Designing an antibody Fv against a bacterial ferredoxin

The target was a bacterial ferredoxin, a member of the family of small iron-sulfur proteins that carry electrons.

Target sequence: MAIDKVWRDDDINTCVACKICQSFAPRVFKVFDKMIVMPGVDYDKYENEIREAVESCPTGIIKIEHK

Starting Fv: VH: QVQLPESGPRLVKPSETLSLTCSVSGESISSDDYYWTWIRQHPGKGLEWIGNIYYSGNTYYSPSLKTRLTISIDTSKNQFYLRLNSATAADTAVYYCARDVEPDPGLPDPDSGLDVWGQGTTVTVSS VL: DIVMTQSPLSLPVTPGEPASISCRSSQSLRLKPGTYLLDWYLQKPGQSPQLLIYLHFSRASGVPDRFSGSGSGTYFTLKISRVEAEDVGVYYCMQSLRRPDTFGQGTKVEIK

Backbone model:
Amino acid sequence: MAIDKVWRDDDINTCVACKICQSFAPRVFKVFDKMIVMPGVDYDKYENEIREAVESCPTGIIKIEHK
Amino acid sequence: QVQLPESGPRLVKPSETLSLTCSVSGESISSDDYYWTWIRQHPGKGLEWIGNIYYSGNTYYSPSLKTRLTISIDTSKNQFYLRLNSATAADTAVYYCARDVEPDPGLPDPDSGLDVWGQGTTVTVSS
Amino acid sequence: DIVMTQSPLSLPVTPGEPASISCRSSQSLRLKPGTYLLDWYLQKPGQSPQLLIYLHFSRASGVPDRFSGSGSGTYFTLKISRVEAEDVGVYYCMQSLRRPDTFGQGTKVEIK
């Protein structure tokens, strides 16, 4: 179940700039004024951490798409 | 040993720009693990978090100061900076720079928090 | 912004006695189950603040075991089991879960 894409869906809600997703997957998510999905990352290496971040995001804005 | 001395003018006139430098010594400012942070403390008052910068240049500014605040970084000089435009007497404070450690979830007992602070520099805004 | 409220704001103590400081947040500080992004800092007279407790209960390097942090959700406590003269200063809780990071008002601990 390889992950192809990870993104923030701003149509659902606004990122509240919390550290939750970064704490699960610091190589994938970095938090500034909002969370940024880091480019050039092999998301398959962090599949479990990304799924935990998706489940734990308080505003539900992290989306993934499988290959 | 990591140290974060602050420097800059101690007296700033109203309407002028308050400018400070934090010099990072004992390690590289270019690190994935840290945010470089400014905090101030008004006379006789508590601590106020102002904003931070990541070594890539990304920032967060406290909403109360966002319209006047710029934080910047020069990795070649191992320094980061605070500029606060249109200073008023309400900006009189001790200003600290600090290193903020982000937890590493791969460690059983990760480090976290503002673990290194500068000595503080007093800035007075007065005519 | 998450509002942090400390109690008491002034705490006179006698050396050798326990002390307790509370901190309440306007929103949950849960980072992960069982883990809260709540720190305690001590500012001794004339000094910069120093990290005392992070992740609500972990002691920073060099901090004596008479200091302990506890709590969950929105309510946290710092305890000093036996206050020493060197423990005087202003204690701050801080949340860094959501930007902007915010401090409590401070609790001034001083000898009676």

The site took in a loop from V16 to K19, the helical residues I20, Q22, S23 and F24, and a loop-and-strand stretch from P26 to D33, with I36, M38 and E49 nearby. Every structure and outcome here came from a computer model, and none from the lab. Antibody residues are labelled VH or VL and numbered sequentially along each chain, while unlabelled residues belong to the target. Each round was built on the incumbent, the best design up to that point.

1. With VH Y60W introduced, predicted affinity for the target fell. The tyrosine in CDR-H2 had rested against F32 and D33, whereas the tryptophan variant could not be placed with confidence. The larger ring may not have fitted, but without a reliable structure that is a guess. The starting design stayed.

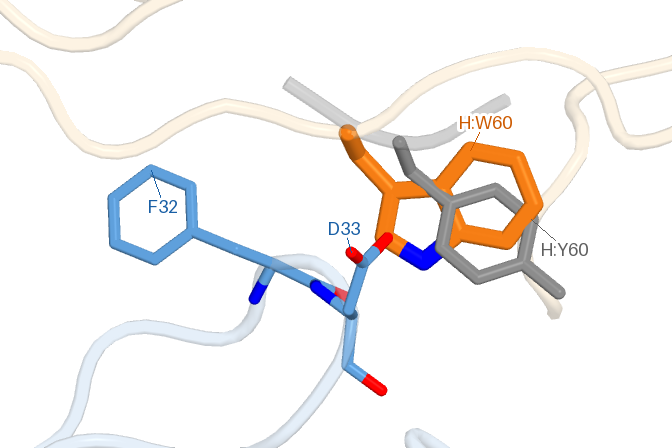
VH Y60W beside target F32 and D33, with the old side chain gray, the new one orange and the target's residues blue. These views use one predicted model apiece and draw its polar contacts as dashes; the discussion ignores those that don't recur across predictions.

2. By the model's reckoning, the variant with VH Y35F, VL L97R and VL R99I was about as good a binder as the incumbent. In CDR-H1, removing the VH Y35 hydroxyl cost hydrogen bonds to Q22 and the V31 backbone, though the ring stayed on F32. In CDR-L3, VL R97 bonded to the C18 backbone in place of a main-chain bond with K19, and VL I99 only brushed A17, F32 and D33. VH E102 lost its salt bridge to K19 but gained contact with Q22 and P26. Gains and losses may have cancelled, and nothing was kept.

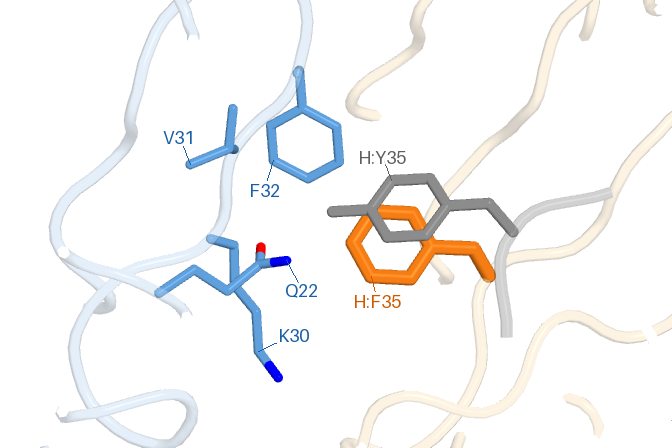
VH Y35F with target Q22, K30, V31 and F32.

3. After VH D100N and VL L37M, the binder was predicted to bind more loosely. The CDR-H3 aspartate had grazed K19 and the CDR-L1 leucine had leaned on it. Removing a negative charge near a lysine could have hurt, but no trustworthy pose emerged to explain the result. Both swaps were dropped.

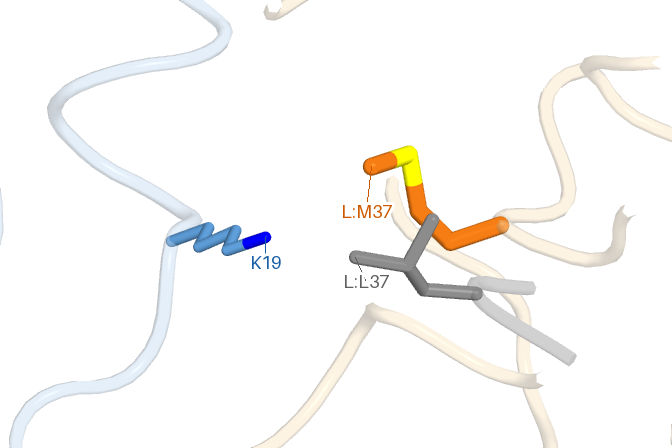
VL L37M next to target K19.

4. Under VH P105V, the modelled interaction was strongly favored. The CDR-H3 proline had touched S23 and P26, while valine sat against S23 and F24 and formed a main-chain hydrogen bond with S23. Proline has no backbone NH to donate, so replacing it plausibly allowed that bond while keeping a compact nonpolar side chain. VH D104 also settled onto P26, and VH E102 onto Q22. This became the incumbent.

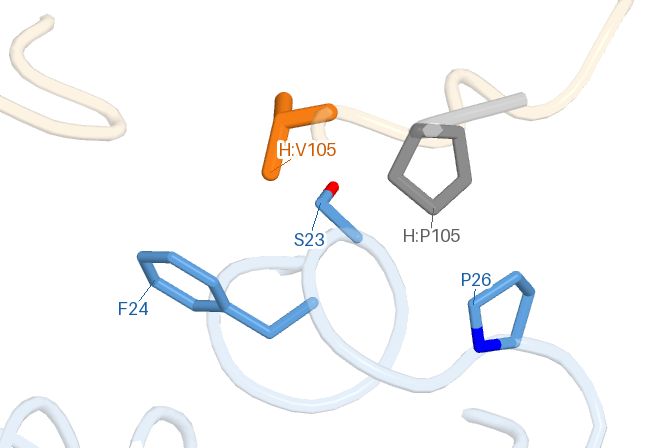
VH P105V with target S23, F24 and P26.

5. Applied to the incumbent, VH D104L with VL R98I disfavored binding in the model. The leucine lay on P26 just as the aspartate had, and the isoleucine met V16 and C18 more fully than the arginine. That extra packing did not pay off, and the contacts did not show why. Neither swap was retained.

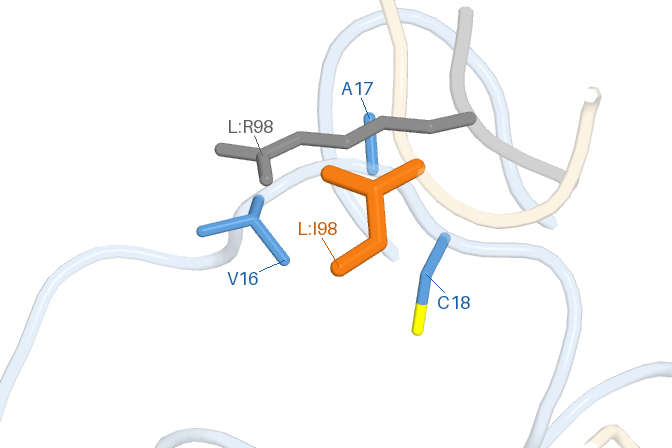
VL R98I with target V16, A17 and C18.

6. With VH T59I and VL L37Y introduced, computed affinity went down. VH position 59 stayed on the fringe near F32, now skimming D33 too. VL Y37 pressed on K19, which the leucine had by then only grazed, and hydrogen-bonded to S23. These contacts looked helpful, so they left the decline unexplained. The incumbent stood.

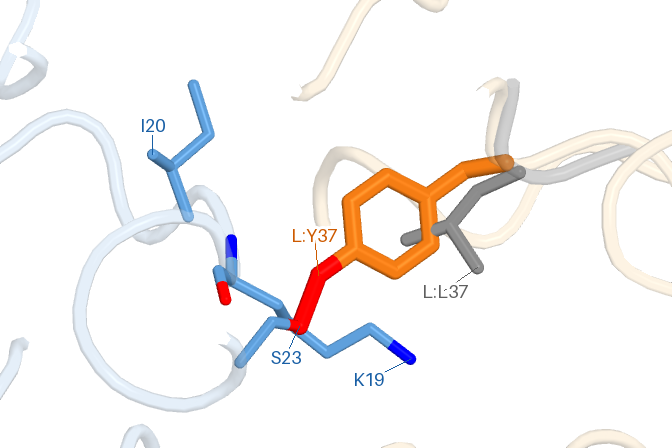
VL L37Y with target K19, I20 and S23.

7. The model rated the variant with VH G106S and VL S96Q a stronger binder than the incumbent. The CDR-H3 glycine had hardly reached S23, whereas serine made contact with E49. VL Q96 lay along K19 and hydrogen-bonded to it through both backbone and side chain, where the serine had made only light contact. Either change could have supplied the gain, and both were carried forward.

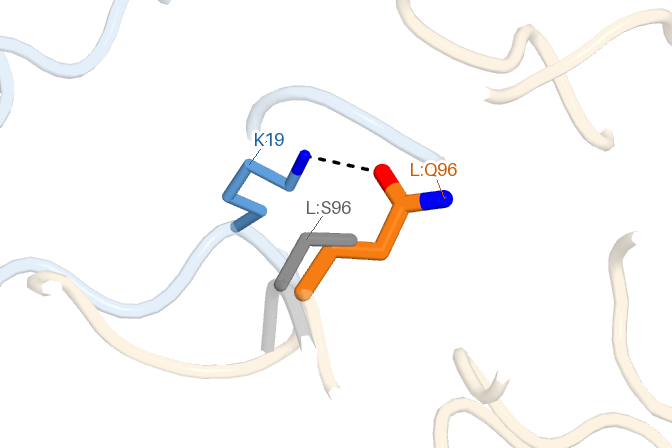
VL S96Q beside target K19.

8. After VH Y35F and VL L97F, the binder was expected to bind tighter. VH F35 again gave up the tyrosine's hydrogen bonds, but rested on Q22, K30 and F32. VL F97 kept the main-chain bond with K19 and covered C18 as well as I20, a nonpolar patch that should suit a ring. VH K66 gained a salt bridge to D33, while VL Q96 lost its side-chain hold on K19. Both swaps were kept. Together with round 2, this suggested that the VH Y35 hydroxyl was dispensable, though not that removing it helped.

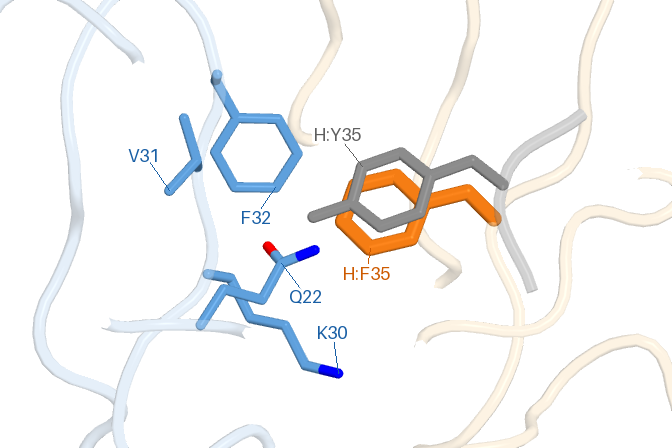
VH Y35F with target Q22, K30, V31 and F32.

9. Under VL R99K, the predicted interaction was essentially unaffected. Lysine preserved the arginine's hydrogen bonds to the A17 and V31 backbones and still lay against K19, which may explain the tie. A few contacts elsewhere faded, including the VH K66 salt bridge. Arginine stayed.

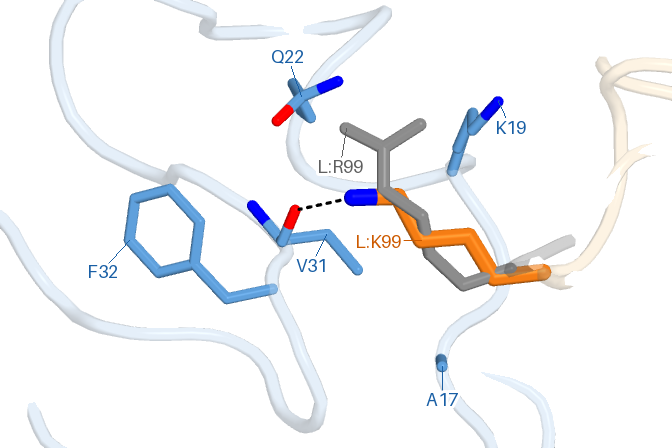
VL R99K with target A17, K19, Q22, V31 and F32.

10. Applied together, VH N58R and VL L31G worked against predicted binding. The CDR-H2 arginine kept contact with F32 and extended to I36. In CDR-L1, the leucine had covered I20, S23 and F24, and glycine left them largely bare. That lost nonpolar cover seemed a likely cost, even with a new salt bridge from VH D104 to R27, but the swaps were not tested separately. Both were discarded.

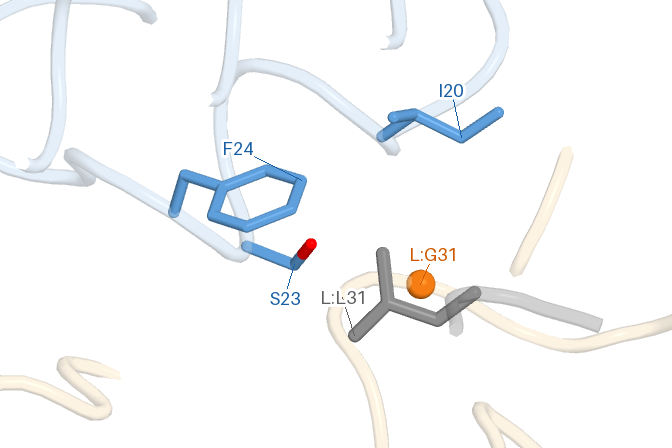
VL L31G with target I20, S23 and F24.

11. With VH Y54R and VH D104I introduced, modelled affinity fell sharply. The CDR-H2 tyrosine had lain across K30 and F32. Arginine touched the same residues but brought a positive charge close to K30, so repulsion was a plausible cause. The isoleucine stayed on P26, and VH S106 lost E49. As in round 5, a nonpolar residue at VH 104 was part of a losing pair, so it may have shared the blame. Neither swap survived.

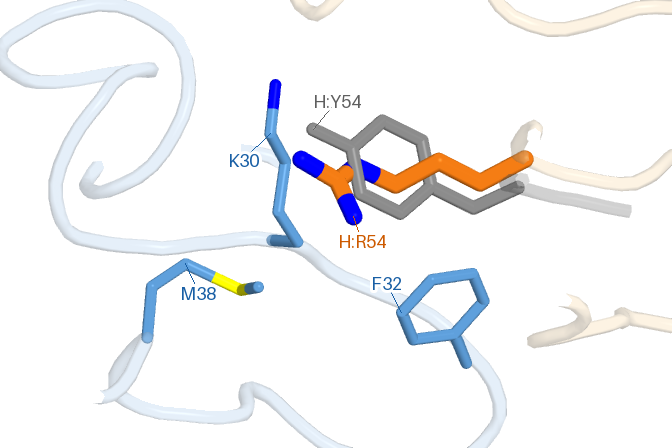
VH Y54R with target K30, F32 and M38.

12. By the model's estimate, VH T59S, VL Q96S and VL R98M together gave a stronger binder. VH S59 remained marginal, and returning VL 96 to serine preserved its backbone bond to K19. Methionine lay on V16 and C18 as arginine had, perhaps suiting that nonpolar spot better without the charge, although isoleucine there had been in a losing pair. VL L31 and VL L37 both closed onto K19. No single swap could be credited, and all three entered the incumbent.

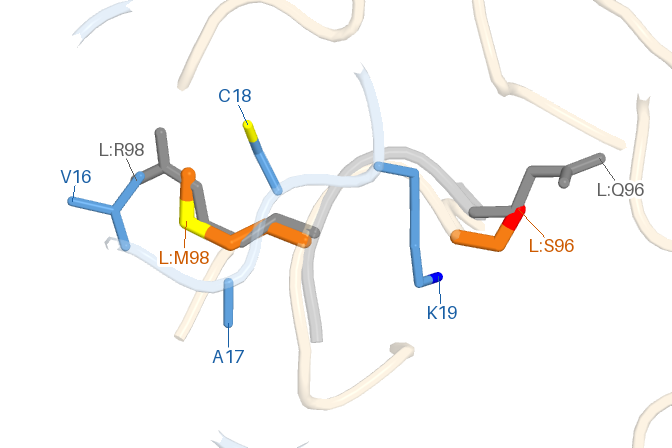
VL R98M and VL Q96S with target V16, A17, C18 and K19.

13. After VH E102I, the model expected tighter binding. The CDR-H3 glutamate had by now been touching Q22, P26 and K30, with a salt bridge to K30. Isoleucine kept only the packing on Q22 and K30, and VH D32 lost its backbone bond to K30. The salt bridge may not have repaid the cost of stripping water from a carboxylate, whereas isoleucine could sit cheaply against the carbon portions of those side chains. The swap was kept.

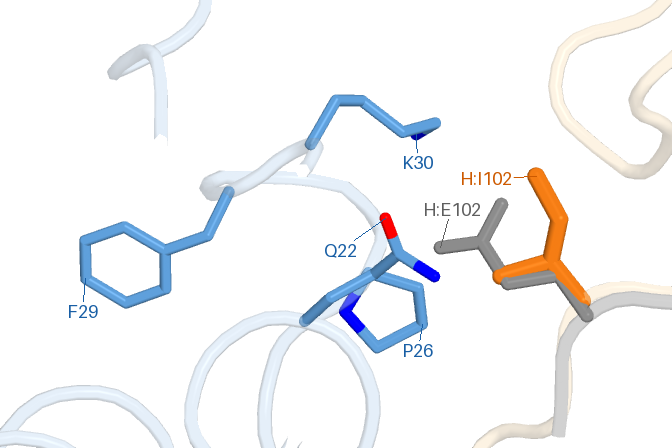
VH E102I with target Q22, P26, F29 and K30.

14. Under VH F35R with VL F97Y, the computed interaction was heavily disfavored. The two phenylalanines had covered Q22 and F32 on the VH side and C18 and I20 on the VL side, and the variant had no dependable pose. A charge or a hydroxyl may have been awkward in those places, but the culprit could not be identified. Both phenylalanines remained.

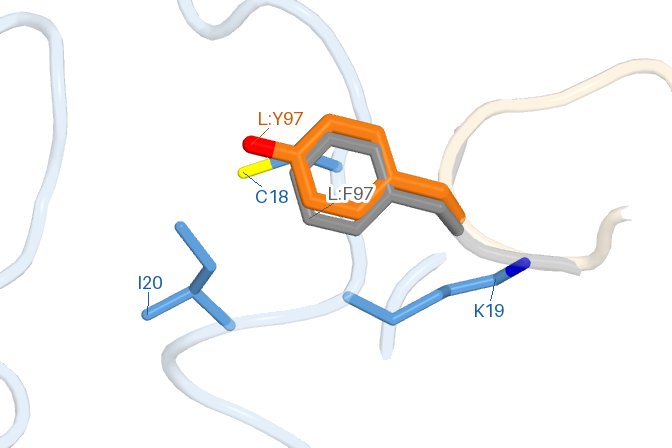
VL F97Y with target C18, K19 and I20, the variant laid onto the earlier design's pose.

15. Applied to the incumbent, VH D32N, VH D33G and VH S106N strongly disfavored predicted binding. In CDR-H1, VH D32 had rested on R27 and VH D33 had formed a salt bridge with it, while VH S106 had touched E49. None of the replacements held a lasting contact with the target. Removing the acidic pair beside an arginine was a reasonable suspect, though not an isolated one. The set was rejected.

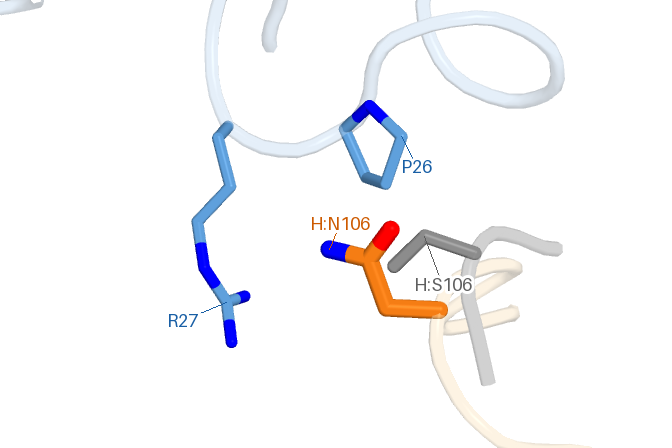
VH S106N with target P26 and R27, the old binder laid onto the new pose.

16. With VH F35W and VH N58W introduced, predicted affinity declined. VH W35 kept F32 but traded Q22 for V31, and VH W58 spread from F32 onto I36 and M38. Two bulky rings may have crowded F32, though the contacts alone did not establish that. The incumbent was unchanged.

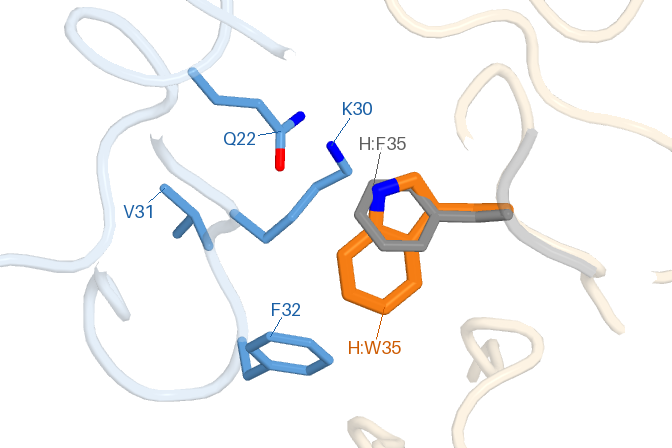
VH F35W with target Q22, K30, V31 and F32.

17. The model judged VL R99N about as good a binder as the incumbent. Asparagine kept the main-chain bond with A17, replaced the like-charge approach to K19 with a hydrogen bond, and bonded to the backbone of F32 instead of V31. Relieving that apparent repulsion brought no clear gain, which fitted the position's earlier tolerance. Arginine was retained.

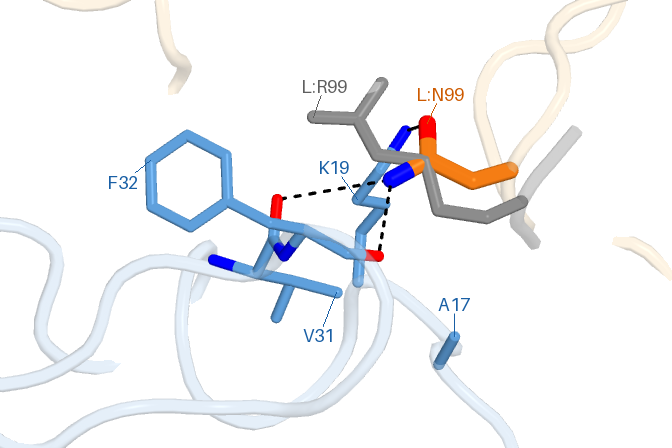
VL R99N with target A17, K19, V31 and F32.

The best design was the one from round 13, with a confidently modelled interface and far better predicted binding than the start. It carried VH Y35F, T59S, E102I, P105V and G106S, plus VL L97F and R98M.

Final Fv: VH: QVQLPESGPRLVKPSETLSLTCSVSGESISSDDYFWTWIRQHPGKGLEWIGNIYYSGNSYYSPSLKTRLTISIDTSKNQFYLRLNSATAADTAVYYCARDVIPDVSLPDPDSGLDVWGQGTTVTVSS VL: DIVMTQSPLSLPVTPGEPASISCRSSQSLRLKPGTYLLDWYLQKPGQSPQLLIYLHFSRASGVPDRFSGSGSGTYFTLKISRVEAEDVGVYYCMQSFMRPDTFGQGTKVEIK

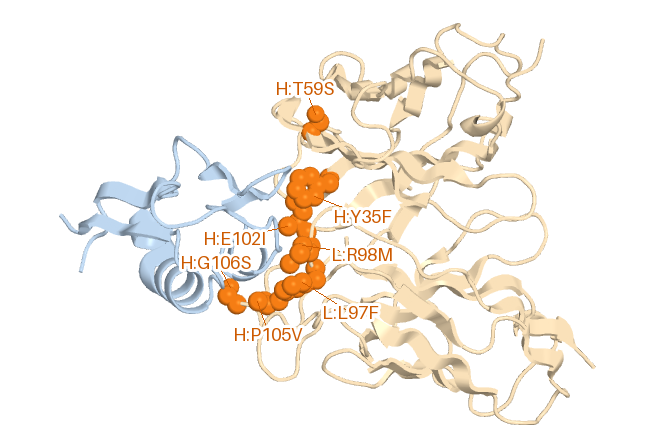
The final complex, with the target pale blue, the binder pale orange and side chains that differ from the start as orange spheres.

For this target, the predictions favored well-fitted nonpolar side chains backed by main-chain hydrogen bonds. The clearest evidence, from single swaps, was for valine at VH 105, bonding to S23 and packing against F24, and isoleucine at VH 102, against Q22 and K30. Combined swaps supported phenylalanine at VL 97 over C18 and I20, methionine at VL 98 over V16 and C18, leucine at VL 31 over I20 and S23, and serine at VH 106 by E49. Around F32, the model preferred phenylalanine at VH 35 and tyrosines at VH 54 and 60. Acidic partners remained at VH D33 for R27 and VL D101 for K19, while VL 99 accepted arginine, lysine or asparagine with its backbone bond to A17 intact.

The predictions argued against proline at VH 105 and tryptophan at VH 60. Less certainly, since these changes came in groups, they disfavored more bulk around F32, a positive charge beside K30, glycine at VL 31, replacing VL L37, a nonpolar residue at VH 104, and removing the aspartates facing R27.